# A minibinder against sigma-24, mutant by mutant

The target is RNA polymerase subunit sigma-24 from Verrucomicrobiota, or possibly one domain of that protein.

Target sequence: MEHAESLFQTHSGSGDALSEDRIFERTWAETLVTGGLDRLAAFYKTEGKEKLFEELRVFLPGSEAPLPSYAALAVRLGTQESTLRSHVTRLRARYREALREEVRHTVQTDGEVDAELRELLRVLTAS

The site is mostly helical. Target residues F24, T27, W28 and T31 form a largely nonpolar face, bordered by acidic E20, D21, E25, E112 and E116. Nearby, target H105 and T106 lead into a loop bearing V107 and Q108.

The starting binder has 90 residues: SIRAEYEALKARAKAVEARLKAIEKSGKSEEEKKEEKKEIRYEALWIGRQVIRRMKELEKMEPSPEVRELYREFRELLRFLLALGKHYFQ

Computed backbone of the complex, before any changes:
């Protein structure tokens, strides 16, 4: 026996509830991403690394830009490809912590943070 | 109960609307209004996340008139939150 949401989902092209859920989750994710990117940009600015951040932010989830090759980017930046990969790894780790802080700001208790962050990351990587 | 949670979330959403209306009437600059709405935006987002979670829980329950009515009510609340966002948060 189908429940109410299954009925909506069995109609091809029907998506009022699914569309609204997706729109809301996209708005939620975009809001937290914007705040997280602002925190991350501020961190790199205080470290004197604004240019590095701007060059590497394409490697963060949610970027629509094509990924540059590491080899081409390393040549342009005057560095080794291995150094560049290390920077990207560190950037992604710091971004995750920035998103955690944004999530902490939105939830009612600290116990909610990990589950909500998992959902945010799922939404950012699902497409 | 899920009914009690619906009523609590609806009350919080109505309070969000009231706070937003008060900010719009405040006479402050548009930049000041934007700053004050930031915290309210985060609460509205949290409310909507709870609404979506409850809708998913209702999807897993055995269908009944009460389950269908609660689902419809949560969906209307989600629509209300979307309209608030469109109107007050760009």
């Amino acid at each position: 026996m189908e429940h109410a949401e299954s009925l909506f989902q069995t109609h091809s092209g029907s998506g009022d509830a699914l569309s609204e859920d997706r729109i809301f989750e996209r708005t939620w994710a975009e809001t937290l991403v914007t705040g997280g990117l602002d925190r991350l940009a501020a961190f790199y600015k205080t470290e004197g690394k604004e240019k590095l951040f701007e060059e590497l932010r394409v490697f963060l989830p949610g970027s629509e830009a094509p990924l540059p090759s590491y080899a081409a980017l390393a040549v342009r930046l005057g560095t080794q490809e291995s150094t560049l990969r290390s920077h990207v790894t560190r950037l992604r780790a710091r971004y995750r912590e920035a998103l955690r802080e944004e999530v902490r700001h939105t939830v009612q208790t600290d116990g909610e943070v990990d589950a909500e962050l998992r959902e945010l990351l799922r939404v950012l990587t699902a497409s | 109960s899920i009914r009690a949670e619906y009523e609590a979330l609806k009350a919080r959403a109505k309070a969000v609307e009231a706070r937003l209306k008060a900010i719009e009437k405040s006479g402050k600059s548009e930049e000041e209004k934007k700053e004050e709405k930031k915290e309210i935006r985060y609460e509205a987002l949290w409310i909507g996340r709870q609404v979506i979670r409850r809708m998913k829980e209702l999807e897993k329950m055995e269908p009944s008139p009460e389950v269908r009515e609660l689902y419809r009510e949560f969906r209307e609340l989600l629509r209300f939150l979307l309209a608030l966002g469109k109107h007050y948060f760009q």

Binder helix 2 sets L45 and I52 against the nonpolar face, directs R49, R53 and K56 toward acids, and reaches the loop region with Y42 and W46. Binder helix 3 adds L78 and L82 around target E20 and F24.

All structures and changes in binding described here are computed predictions, not measurements. Each mutant is made from the incumbent, the best design so far, and its mutations are kept only if it outperforms that design. Mutations always refer to the binder.

## Helix 2 and its surroundings

A44F/E59Q/P63Y leaves predicted affinity about where it was. On helix 2, F44 rests against target F24, which alanine only grazed, while positions 59 and 63 make no lasting target contact before or after. The extra aromatic contact brings no evident net benefit, and the starting design remains the incumbent.

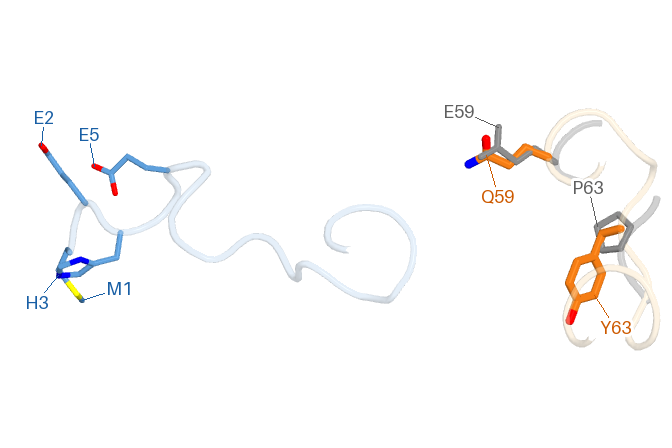
E59Q and P63Y are shown with target M1, E2, H3 and E5; in close-ups, old side chains are gray, new ones orange and target residues blue. The close-ups each come from a single predicted structure, whose polar contacts are dashed; the description keeps to bonds found in a majority of the models.

L45Y/G48M/R53H is predicted to impair binding severely, and the model cannot place the mutant reliably. In the incumbent, L45 lies against target F24, W28 and T31, G48 skims F24, and R53 forms a salt bridge with target E116. A buried hydroxyl, crowding where glycine had no side chain, or the loss of a positive charge could each be responsible.

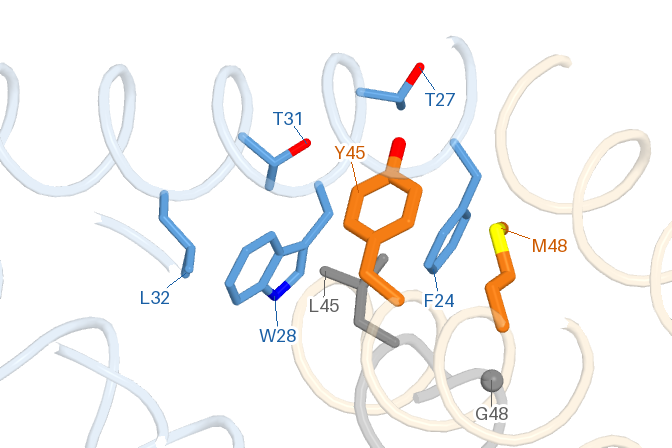
L45Y and G48M are shown with target F24, T27, W28, T31 and L32.

With R12L/W46Y/E59K, predicted affinity falls. Y46 lies along target T106, V107 and Q108, exchanging tryptophan's hydrogen bond to target E112 for one to Q108. On helix 1, L12 loses arginine's faint contact with Q108, and position 59 still has no steady partner. These contacts do not show which mutation is costly.

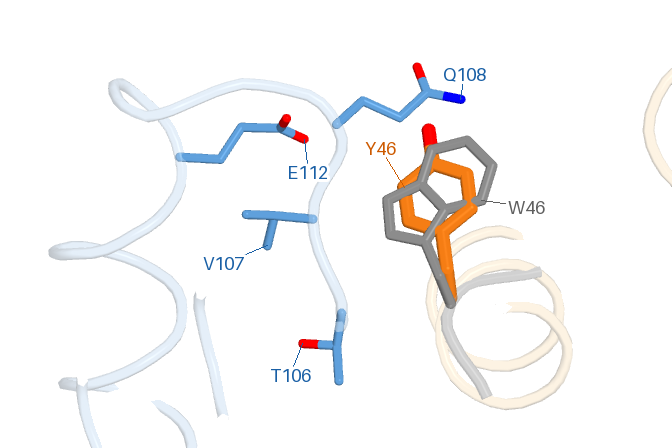
W46Y is shown with target T106, V107, Q108 and E112.

## The acidic border and the target loop

K56R/R79T is predicted to improve binding. Lysine 56 formed a salt bridge with target E25; arginine keeps it and also reaches target D21, although the like charge of target R122 stays close. On helix 3, T79 gives up the salt bridge to target E20. Arginine's broad charged group, which can span neighboring acids, plausibly outweighs that loss. This mutant becomes the incumbent.

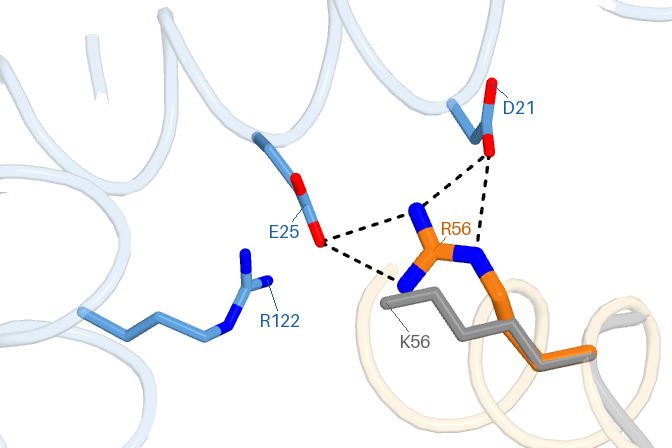
K56R is shown with target D21, E25 and R122, the old binder overlaid on the new pose.

W46L/R75S/L82F is far less likely to bind, by the model, and yields no trustworthy complex. The incumbent's W46 covers target T106, V107 and Q108 and donates a hydrogen bond to E112. Leucine offers less surface and no donor. On helix 3, phenylalanine may fit poorly where L82 meets target E20 and F24, while R75 had little contact to lose.

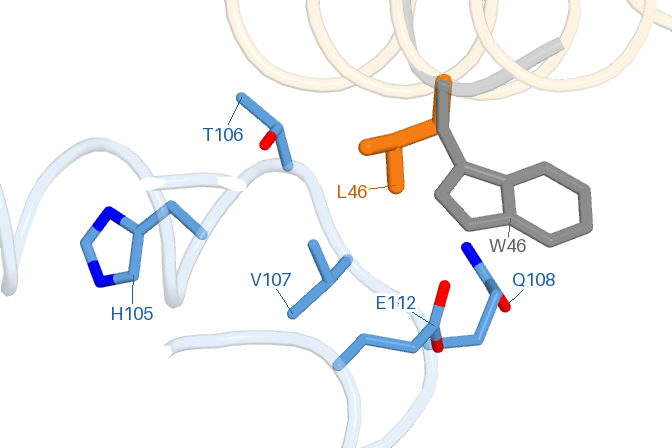
W46L is shown with target H105, T106, V107, Q108 and E112, the mutant overlaid on the earlier design's pose.

Predicted affinity drops sharply for R49L/Q50R, whose placement is uncertain. Binder R49 forms salt bridges with target E25 and E116 while leaning on W28, whereas Q50 has no stable partner. The net charge is unchanged, which suggests that the position of the charge matters: an arginine one residue along may be unable to reach the same acids.

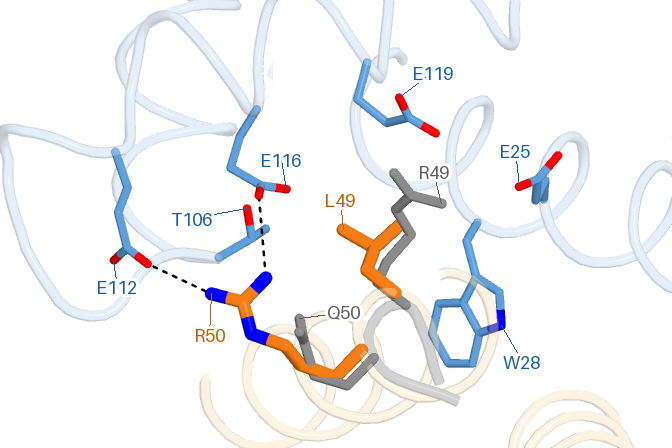
R49L and Q50R are shown with target E25, W28, T106, E112, E116 and E119.

## Around target F24 and W28

A44K/L45V gives much lower predicted affinity. V45 still meets target W28 and T31 but loses leucine's contact with F24, and K44 only brushes F24 and T27. Binder R53 gains a salt bridge to target E112, and R56 is no longer near target R122, but hydrogen bonds from binder R12 to Q108 and from W46 to E112 disappear. Valine may be too short to fill the nonpolar face, though lysine could share the blame.

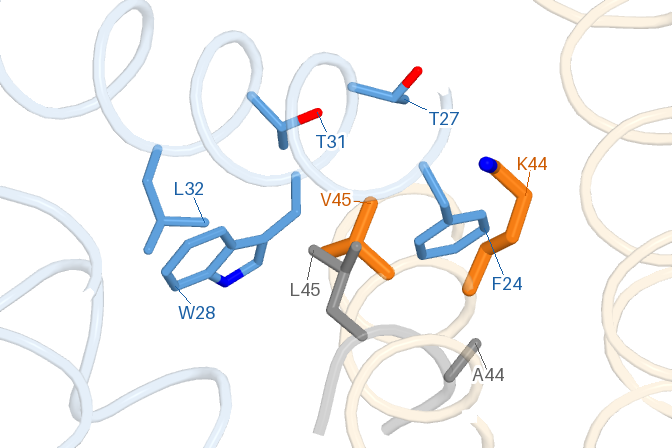
L45V and A44K are shown with target F24, T27, W28, T31 and L32.

G48E/R72K/R75T is predicted to impair binding greatly, leaving no dependable bound structure. On helix 3, R72 had no persistent contact and R75 only grazed target E20. Suspicion therefore falls on G48E, which puts a charged side chain beside target F24, on a surface already rich in acids.

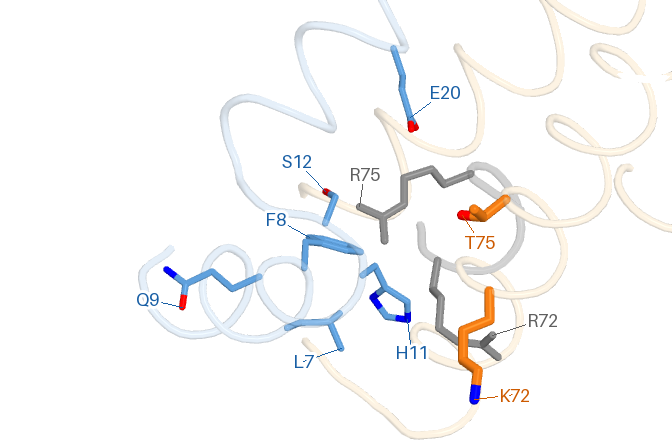
R75T and R72K are shown with target L7, F8, Q9, H11, S12 and E20.

By the model, R41K/R49E/L82Y is much less likely to bind, and its position on the target is unresolved. Glutamate at 49 would face target E25 and E116, turning attraction into repulsion. That is the most obvious liability, but the mutant also alters R41, which hydrogen-bonds to target T31, and puts a larger, more polar group in L82's place beside F24.

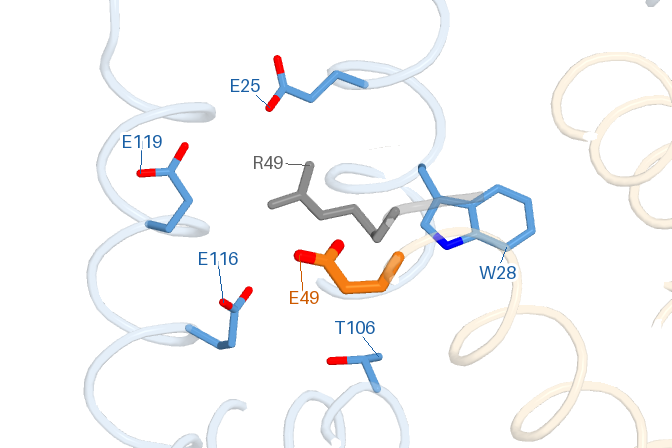
R49E is shown with target E25, W28, T106, E116 and E119.

R41K/G48K/R49K also brings a steep fall in predicted affinity, with no reliable complex. Positions 41 and 49 stay positive, but lysine is shorter than arginine and lacks its flat, branched tip, so it may not reproduce the contacts with target T31, E25 and E116. Lysine at 48 could also crowd target F24, so R49K cannot be judged separately.

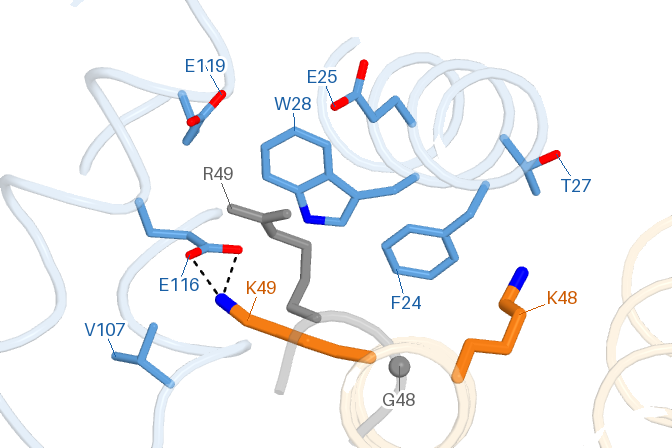
R49K and G48K are shown with target F24, E25, T27, W28, V107, E116 and E119.

## Helix 3 and the ends of the site

For R41H/R56E/L82K, predicted affinity is far lower and the binding arrangement unclear. R56E reverses a charge that paired with target D21 and E25. L82K puts a charge where leucine lay against target F24, and histidine at 41 may fall short of target T31. Any of these could contribute.

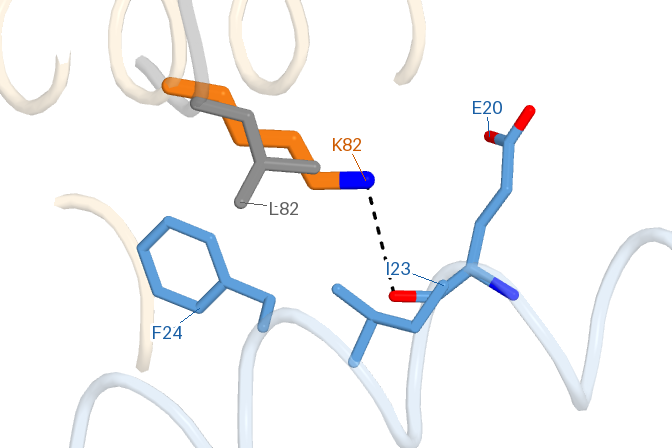
L82K is shown with target E20, I23 and F24.

Y42R/R75L is predicted to impair binding heavily, and the model finds no convincing placement. Y42, on helix 2, hydrogen-bonds to target E102 and rests on H105 and T106. Arginine might pair with the glutamate but would not supply the same ring surface. Because R75 makes only a marginal contact, losing the tyrosine seems the likelier cause.

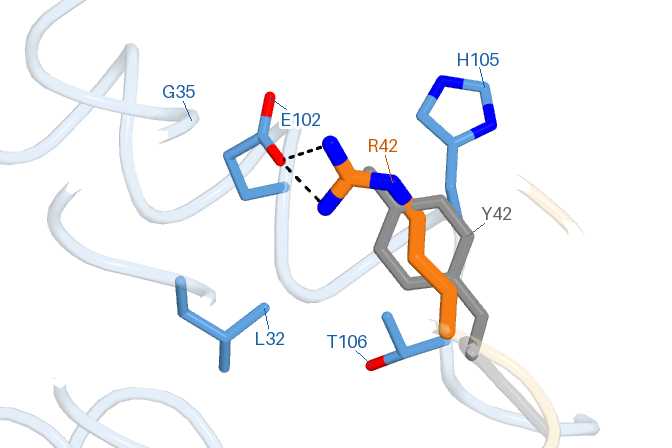
Y42R is shown with target L32, G35, E102, H105 and T106.

R68M/L82K makes binding much less likely in the model, again without a credible complex. R68 has no regular contact with the target, so this helix 3 pair points more directly at position 82. Although target E20 is close, a lysine there apparently cannot replace leucine's nonpolar contact with F24.

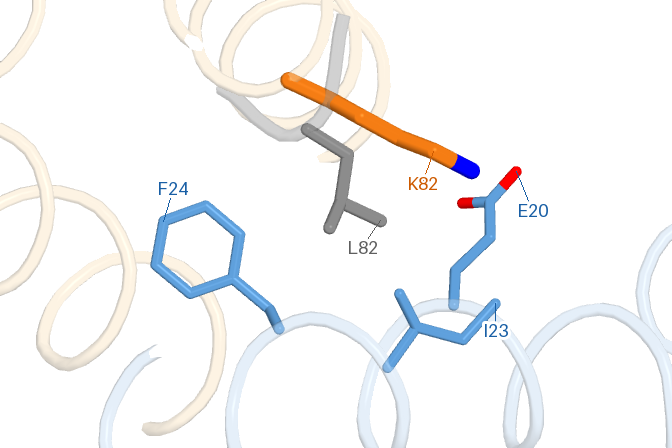
L82K is shown with target E20, I23 and F24.

Predicted affinity is essentially unchanged by R41V/R75K. V41 loses the hydrogen bond to target T31 and keeps only a glancing contact, while K75 skims target E20 as arginine did. The binder shifts on the target, but neither arginine appears essential. This suggests that the earlier losses involving position 41 owe more to the accompanying mutations. The incumbent stays.

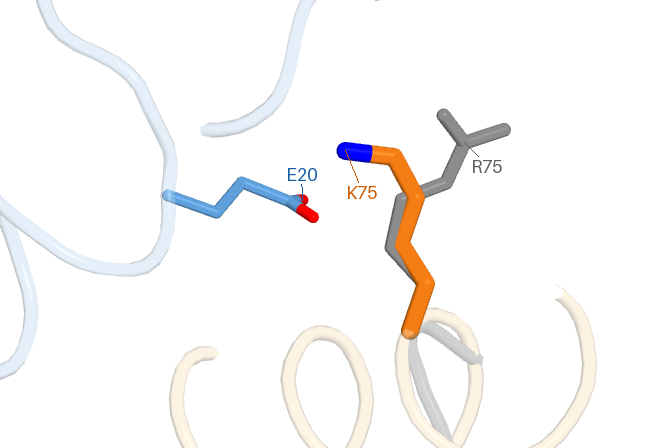
R75K is shown with target E20, the old binder overlaid on the new pose.

## The nonpolar face and the loop beside it

With L45F/R53K/R75T, predicted affinity rises. F45 keeps leucine's contacts with target F24, W28 and T31 and adds T27. K53 preserves the salt bridge to target E116, and T75 settles against target E20. Elsewhere, binder R49 now touches target E119 and binder L81 touches F24. Binder R12 and R41 lose their hydrogen bonds to Q108 and T31, and R56 loses its salt bridge to E25.

Fuller coverage of the nonpolar face is a plausible reason for the gain, though no mutation is isolated. The earlier mutant with tyrosine at 45 may have suffered from its hydroxyl or from its other mutations. R75T's presence here also strengthens the case against G48E, its earlier companion. This mutant is the new incumbent.

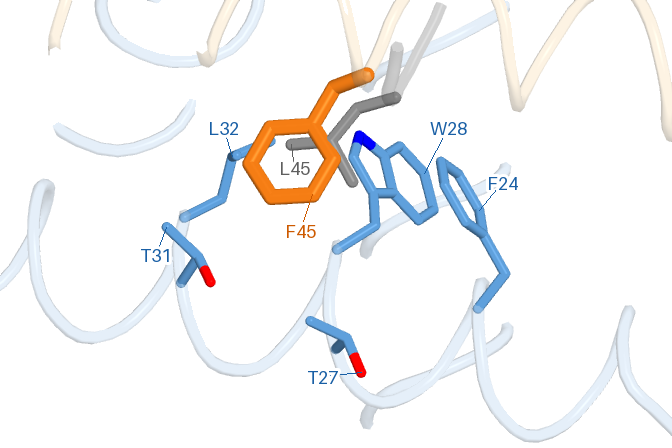
L45F is shown with target F24, T27, W28, T31 and L32.

W46Q/R68E/L78Y is predicted to impair binding drastically, and no well-defined complex emerges. Glutamine removes the ring that covered target T106, V107 and Q108. Tyrosine may be too bulky where L78 nestles among target E20, D21 and F24. R68E removes no steady contact but makes the binder more negative toward an acidic site.

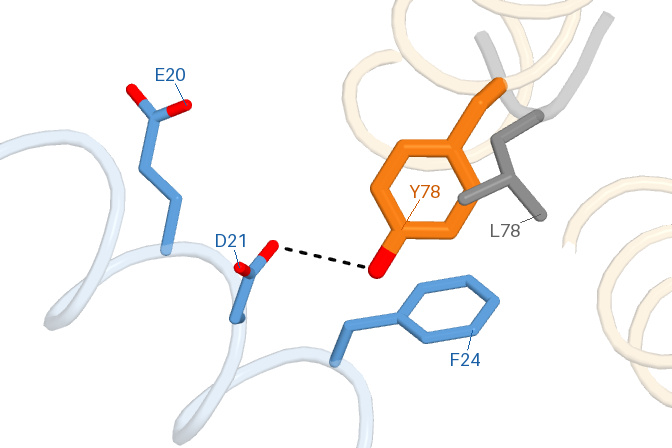
L78Y is shown with target E20, D21 and F24.

Predicted affinity is far lower for W46S/G48K, which the model cannot position with confidence. Serine is too small to cover the target loop as tryptophan does, and lysine adds bulk beside target F24. Both positions have appeared in earlier large losses, and this pair cannot separate their effects.

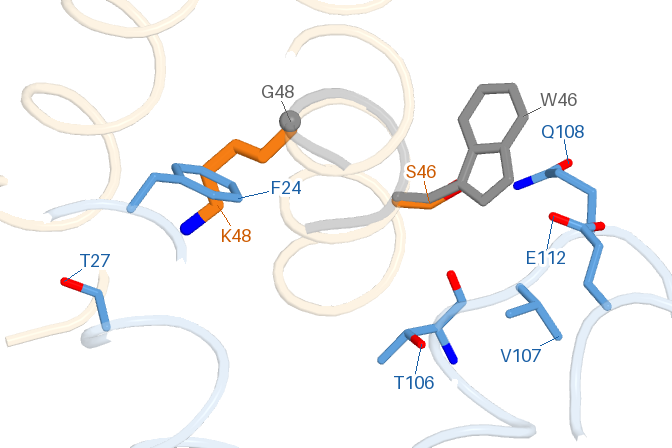
W46S and G48K are shown with target F24, T27, T106, V107, Q108 and E112, the mutant overlaid on the earlier design's pose.

F45Q/G48E is much less likely to bind, by the model, and its bound structure is uncertain. The incumbent's F45 spans target F24, T27, W28 and T31, with G48 just alongside F24. Putting polar groups at both positions probably costs nonpolar contact and forces them to shed water without suitable partners.

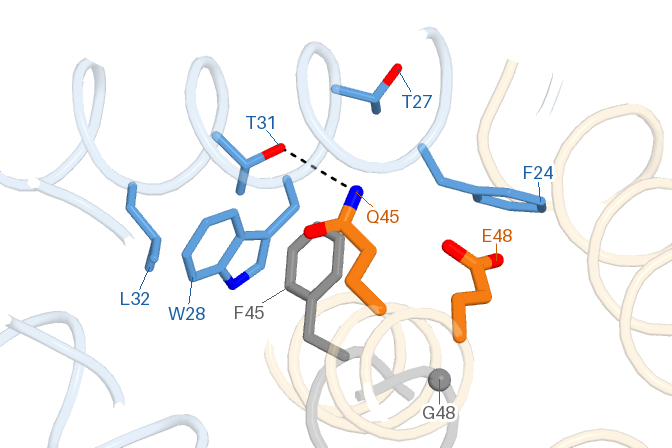
F45Q and G48E are shown with target F24, T27, W28, T31 and L32.

W46Y/T79K/G85L is predicted to improve binding. Y46 retains the contacts with target T106, V107 and Q108 but lacks the hydrogen bond to E112. On helix 3, K79 lies against target E20, which threonine only grazed, and L85 lightly touches target F24 and T27, where glycine had no steady contact. W46Y also appeared in a mutant with lower predicted affinity, so tyrosine may simply be tolerated, with the gain coming from helix 3. This mutant becomes the incumbent.

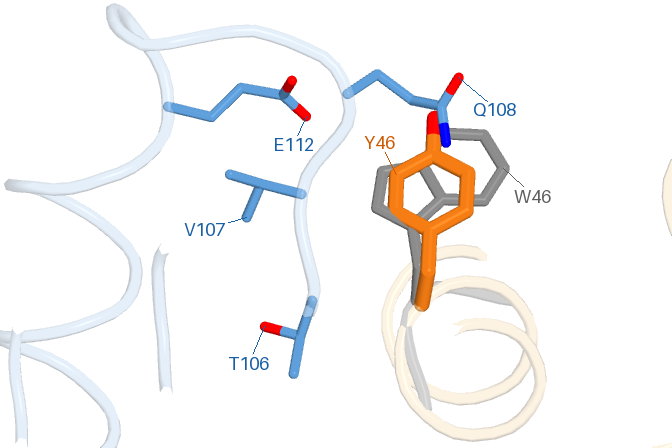
W46Y is shown with target T106, V107, Q108 and E112.

## The interface as a whole

That incumbent is the best design overall. It differs from the start by L45F/W46Y/R53K/K56R/R75T/R79K/G85L, its predicted affinity is far higher, and its interface is modelled with confidence.

Final sequence: SIRAEYEALKARAKAVEARLKAIEKSGKSEEEKKEEKKEIRYEAFYIGRQVIKRMRELEKMEPSPEVRELYREFTELLKFLLALLKHYFQ

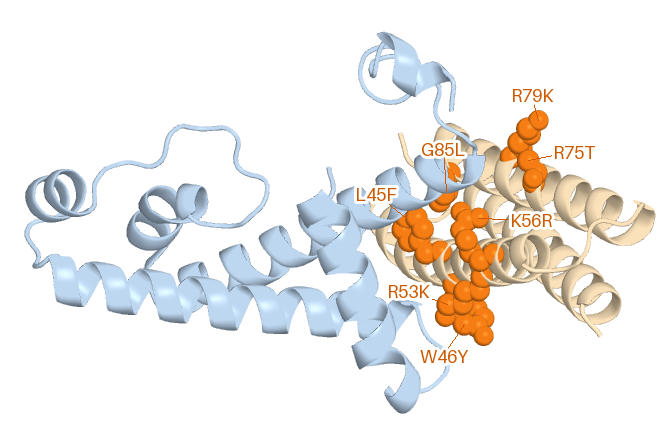
The whole final complex is shown with the target pale blue, the binder pale orange and side chains that differ from the start as orange spheres.

Because the mutations came in groups, preferences at single positions are inferences. The predictions favor broad nonpolar coverage of target F24, T27, W28 and T31, with phenylalanine at binder position 45 and I52, L78, L81 and L82 around F24. They favor glycine at 48, since every mutant with a larger residue there is predicted to bind far more weakly.

Near the target loop, the predictions favor aromatic rings: tyrosine at binder position 42 against target E102, H105 and T106, and tyrosine or tryptophan at 46 along T106, V107 and Q108. The acidic border suits well-placed positive charges, with binder R49 between target E25 and E116, lysine or arginine at 53 facing E116, and R56 facing D21. Binder positions 41, 75 and 79 appear more flexible.

The predictions argue against small or polar residues at binder position 45, nonaromatic ones at 42 and 46, and charged or aromatic replacements for L82. They also argue against replacing R49, and against adding acids where the binder faces the target's own.